The target is the urease accessory protein UreE from Alphaproteobacteria, or possibly one domain of it: MMITLEFEARFLRRKRMLTDCGLPFIVDLPETVSLDAGDAFLLDDGRRVIVRAAAEPVVEIRHKNLAKIAWHIGNRHTPCEIRQDYLVIRRDHVLEDLLVRLGTTLAIAEAPFNPEGGAYGVGRTHGHAH

The starting antibody Fv, numbered sequentially along each chain: VH: EVQLVESGGGLVQPGGSLRLSCAASGFTYSSYVDHWVRQAPGKGLEWVGWIVDLTGLTDYADSVKGRFTISADTSKNTAYLQMNSLRAEDTAVYYCARMNNQAHYWGQGTLVTVSS VL: DIQMTQSPSSLSASVGDRVTITCRASQDIYDNLAWYQQKPGKAPKLLIYSAYLLKSGVPSRFSGSGSGTDFTLTISSLQPEDFATYYCQQDDLFSWTFGQGTKVEIK

The structures and binding effects described here, however plausible, are computed rather than measured.

With VL Y52D, the binder is predicted to bind better, and this variant becomes the parent. The CDR-L2 tyrosine only grazes target F11, R13 and T32, and the aspartate has no lasting contact. Elsewhere, VH L54 meets target C21 and VL F94 meets target R16, while hydrogen bonds to target R14 and K15 and packing against I26 disappear. These contacts do not clearly explain the gain.

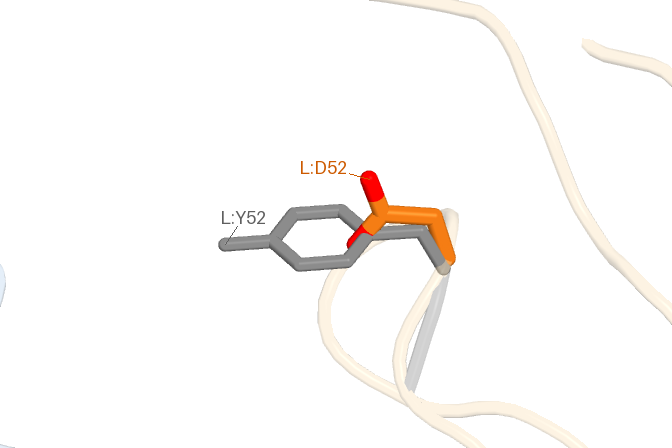
VL Y52D is shown with the old binder laid onto the new pose, the old side chain gray and the new one orange; target residues, blue in close-ups, are too distant to appear. Here and below, any dashes link polar atoms that lie close in one sampled model; the text follows the consensus of the predictions, so the two can differ.

For VH N101F, predicted binding moves downward, so the parent stays. The CDR-H3 asparagine rests against target L5, M17 and L18 and hydrogen-bonds to the L18 backbone. Phenylalanine's side chain cannot make that bond and may be too large, but the variant cannot be placed reliably, so its contacts are unknown.

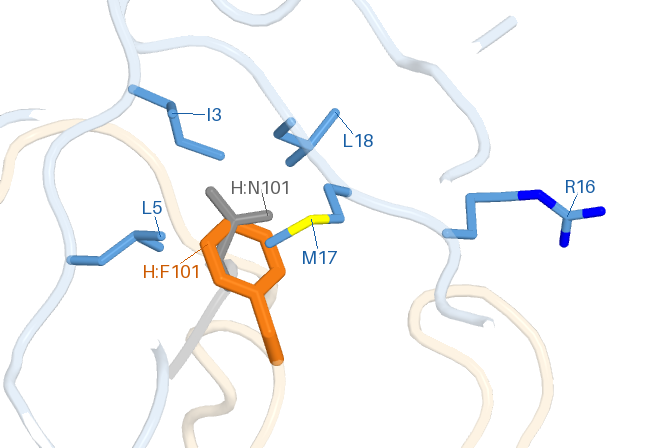
VH N101F is shown with target I3, L5, R16, M17 and L18.

The VH Q102N variant is modelled as a better binder than the parent and replaces it. Glutamine lies against target L5, E6 and A9. Asparagine, one methylene shorter, gives up A9 but hydrogen-bonds to the backbone of target T4 and E6, probably because its amide sits at a more suitable distance. VH V52 also gains contact with target L18, and VL Y30 a hydrogen bond to target R14.

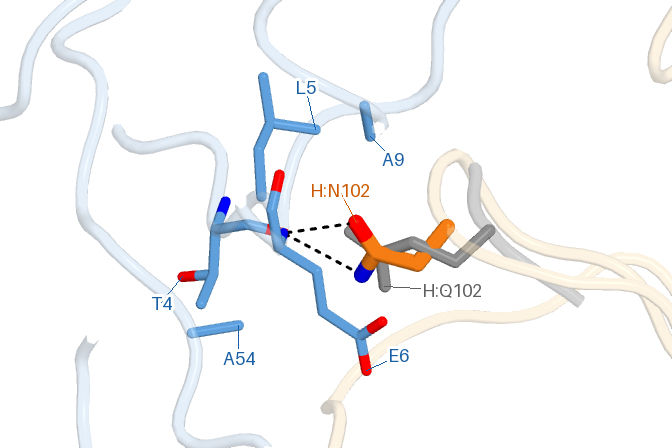
VH Q102N is shown with target T4, L5, E6, A9 and A54.

VH S30N/VL Y30R is expected to weaken the complex greatly and is dropped. VH S30 only brushes target D20, and its replacement finds no steady partner. In CDR-L1, arginine still lies against target R14, but loses the tyrosine's hydrogen bond and brings positive charge near target R16. Other contacts shift, and VH N102 loses its bond to target T4. Repulsion is a plausible cause, though neither change is tested alone.

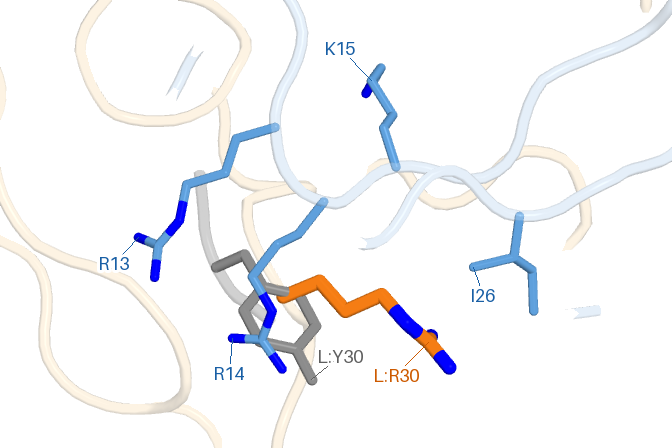
VL Y30R is shown with target R13, R14, K15 and I26.

The predicted grip of the VL D92N variant neither tightens nor loosens, and the parent keeps its aspartate. This CDR-L3 residue trades a salt bridge with target R16 for a hydrogen bond to the R16 backbone, staying packed against that residue. The charge appears dispensable here, perhaps because the new bond compensates.

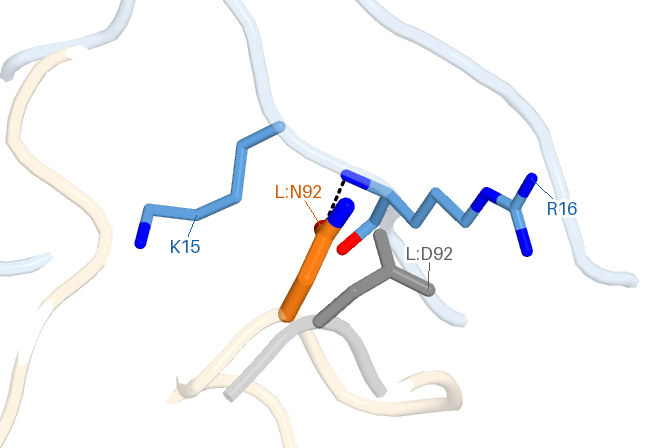
VL D92N is shown with target K15 and R16.

As for VL F94Y, the binder ends up with worse computed binding, and the change is set aside. Both rings sit against target R16 and P24, so the contacts offer no explanation. One possibility is that the added hydroxyl sheds water without finding a hydrogen-bond partner.

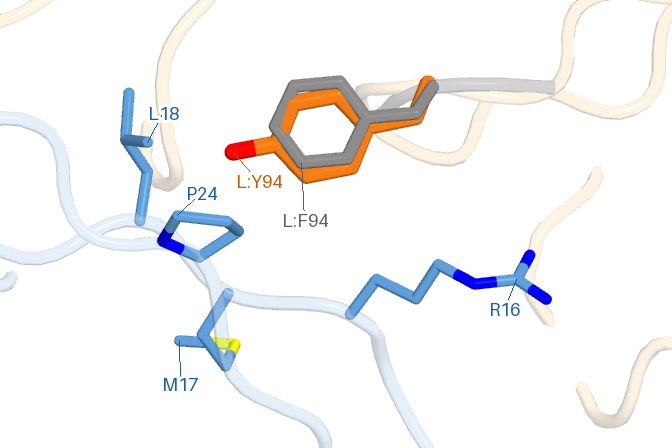
VL F94Y is shown with target R16, M17, L18 and P24.

VL L93F sends predicted binding sharply downward and is not kept. Phenylalanine retains the leucine's contacts with target M17 and L18 and adds R16, while CDR-L1 gains contacts with target R14 and I26. However, VH S31 and V52 lose target L18, and VH T55 loses target G22. The ring may shift the Fv so that VL gains at the expense of VH.

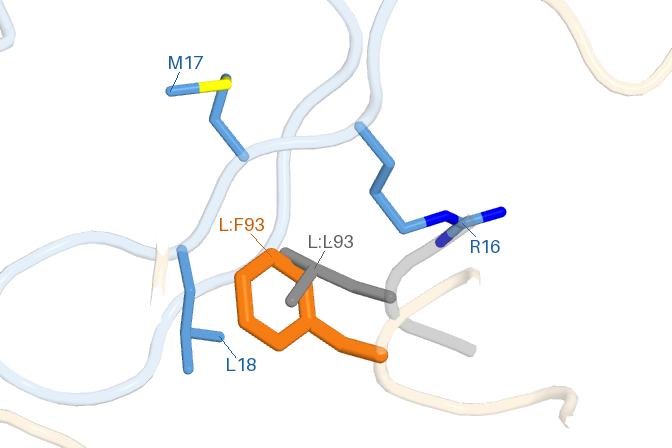
VL L93F is shown with target R16, M17 and L18.

The VL F94W variant is predicted to be a better binder than the parent and is carried forward. Tryptophan keeps target R16 and P24, extends over M17 and L18, and hydrogen-bonds to the R16 backbone. Its broad ring and NH donor seem well matched to nonpolar side chains beside an accessible backbone. Meanwhile, VH L57 reaches target P24, VL D92 moves its salt bridge from target R16 to R14, and CDR-L1 loses hydrogen bonds to target R14 and K15.

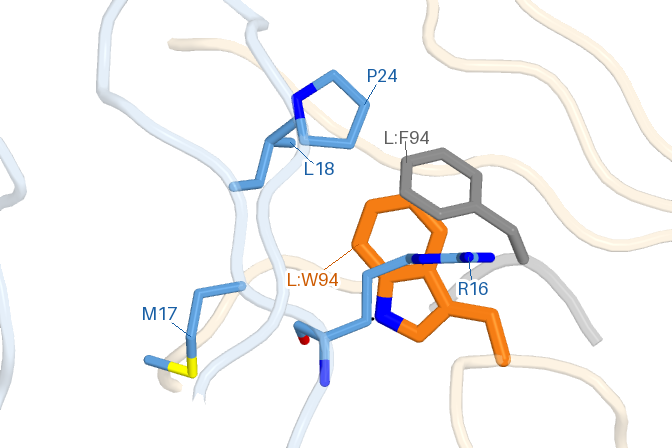
VL F94W is shown with target R16, M17, L18 and P24.

VH N101L is expected to weaken the complex severely, so asparagine stays. Leucine still touches target L5 and M17 and adds K15, but loses both the packing and the backbone hydrogen bond at L18. Since leucine is close to asparagine in size, the missing amide is a likelier problem than bulk, which also fits the phenylalanine result.

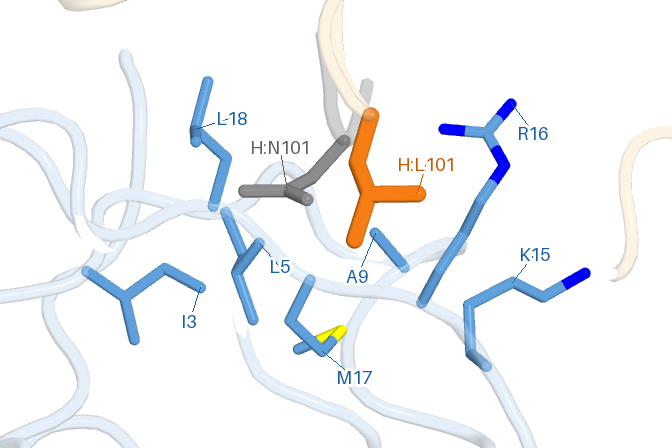
VH N101L is shown with target residues including L5, K15, M17 and L18.

The modelled grip of the VH L57M/VL L93Q variant is about the same as that of the parent, which is retained. In CDR-H2, methionine covers target P24 as leucine does. VL L93 now lies along target R14, K15, R16 and I26, its backbone bonded to R16, whereas glutamine holds no consistent contact. The contacts do not explain why this loss costs so little, and the changes could offset each other.

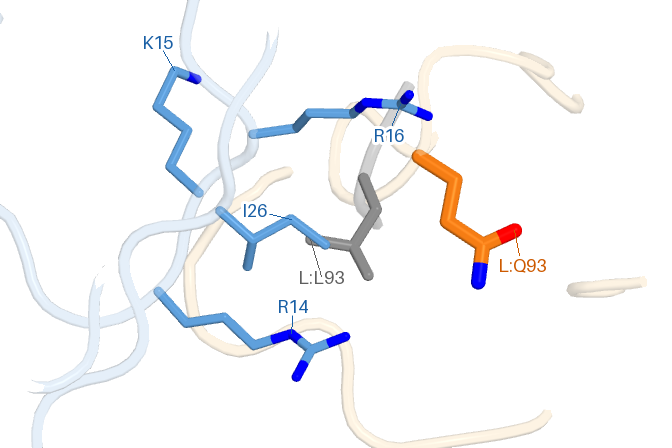
VL L93Q is shown with target R14, K15, R16 and I26.

With VH N102E, the binder is predicted to bind worse, and the parent stands. Glutamate keeps the hydrogen bond to the target E6 backbone and touches A9, but loses the bond to T4 and the packing against L5 and E6. Its carboxylate also approaches that of target E6. Repulsion and extra length probably both count, since the equally long glutamine also trails asparagine.

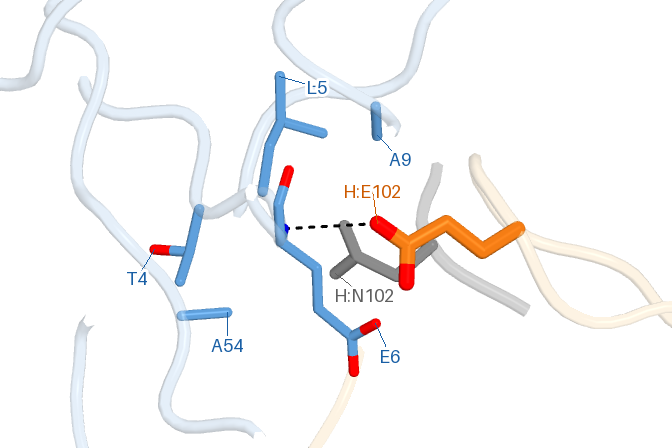
VH N102E is shown with target T4, L5, E6, A9 and A54.

For VH S31A/VL Y30D, predicted binding moves upward, and both changes enter the parent. In CDR-H1, alanine keeps the serine's contact with target L18 and adds a hydrogen bond between its own backbone and that of target D20. The aspartate stays against target R14 and replaces the tyrosine's packing against R13 with a salt bridge. Either change, or both, could account for the gain.

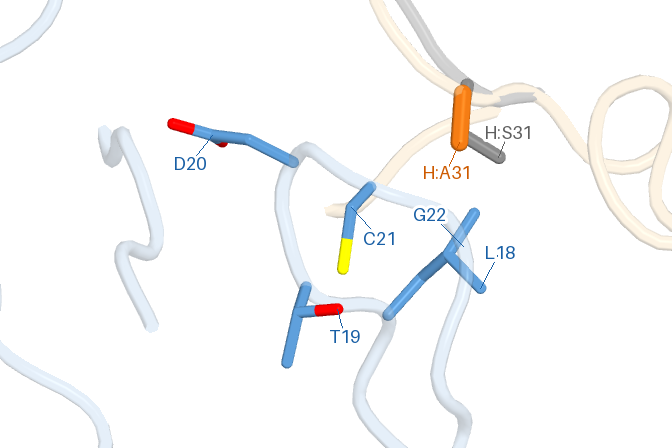
VH S31A is shown with target L18, T19, D20, C21 and G22.

The VL D30R/VL Y49L variant is computed to be a worse binder than the parent and is discarded. Arginine forfeits the salt bridge with target R13 and puts like charge beside R14. The framework tyrosine only skims target E8, and leucine makes no stable contact. VL D92 also loses its salt bridge, and VL L93 its backbone bond. Charge mismatch again seems likely, though the arginine again comes with a second change.

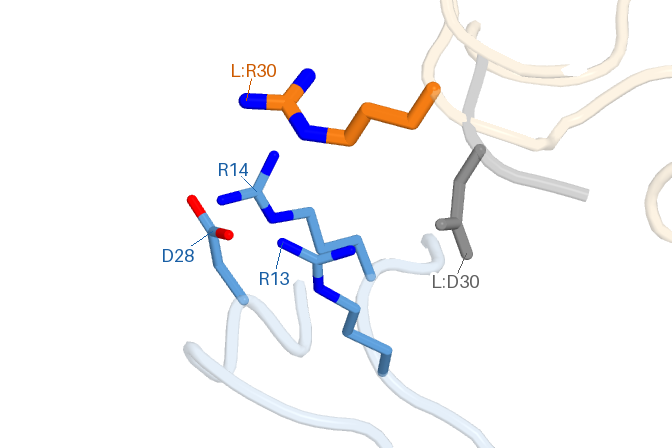
VL D30R is shown with target R13, R14 and D28.

VL L93I/VL W94F is expected to leave the strength of the complex about unchanged and is not adopted. Isoleucine keeps target R16 and exchanges I26 for L18, while phenylalanine covers target R16, L18 and P24 but not M17. Both positions lose their hydrogen bonds to R16. Given tryptophan's earlier advantage, the isoleucine or new contacts elsewhere, such as a salt bridge from VL D28 to target R14, may compensate.

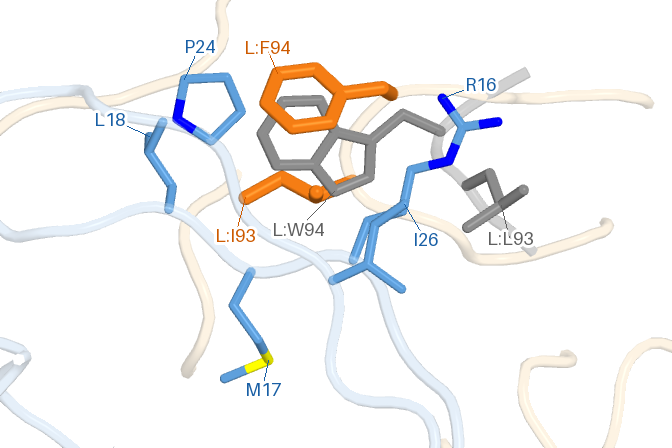
VL L93I/VL W94F is shown with target R16, M17, L18, P24 and I26.

The best design carries VH S31A/VH Q102N/VL Y30D/VL Y52D/VL F94W and is predicted to bind far better than the start, with a confidently modelled interface: VH: EVQLVESGGGLVQPGGSLRLSCAASGFTYSAYVDHWVRQAPGKGLEWVGWIVDLTGLTDYADSVKGRFTISADTSKNTAYLQMNSLRAEDTAVYYCARMNNNAHYWGQGTLVTVSS VL: DIQMTQSPSSLSASVGDRVTITCRASQDIDDNLAWYQQKPGKAPKLLIYSADLLKSGVPSRFSGSGSGTDFTLTISSLQPEDFATYYCQQDDLWSWTFGQGTKVEIK

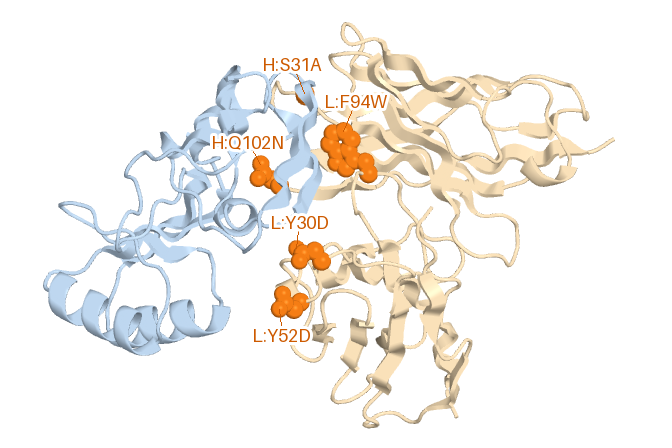
The whole final complex is shown with the target pale blue, the binder pale orange and side chains that differ from the start as orange spheres.

The predictions favor a binder that hydrogen-bonds to the target's backbone while covering the neighboring nonpolar side chains. Asparagine is preferred at VH 101, bonding to target L18, and at VH 102, bonding to target T4 and E6. Tryptophan at VL 94 combines both roles across target R16, M17, L18 and P24, although phenylalanine does about as well alongside VL I93. VH A31, V52, T55 and L57 line the target stretch from L18 to P24.

Near target R13 and R14, the predictions lean toward acidic residues. Aspartate suits VL 30, though its benefit is not separated from that of VH A31, while VL 92 also accepts asparagine in the parent tested. Aspartate is favored over tyrosine at VL 52, for no clear structural reason.

The predictions argue against hydrophobic replacements at VH 101, longer or acidic side chains at VH 102, phenylalanine at VL 93, tyrosine at VL 94 and, on the evidence of paired changes only, arginine at VL 30.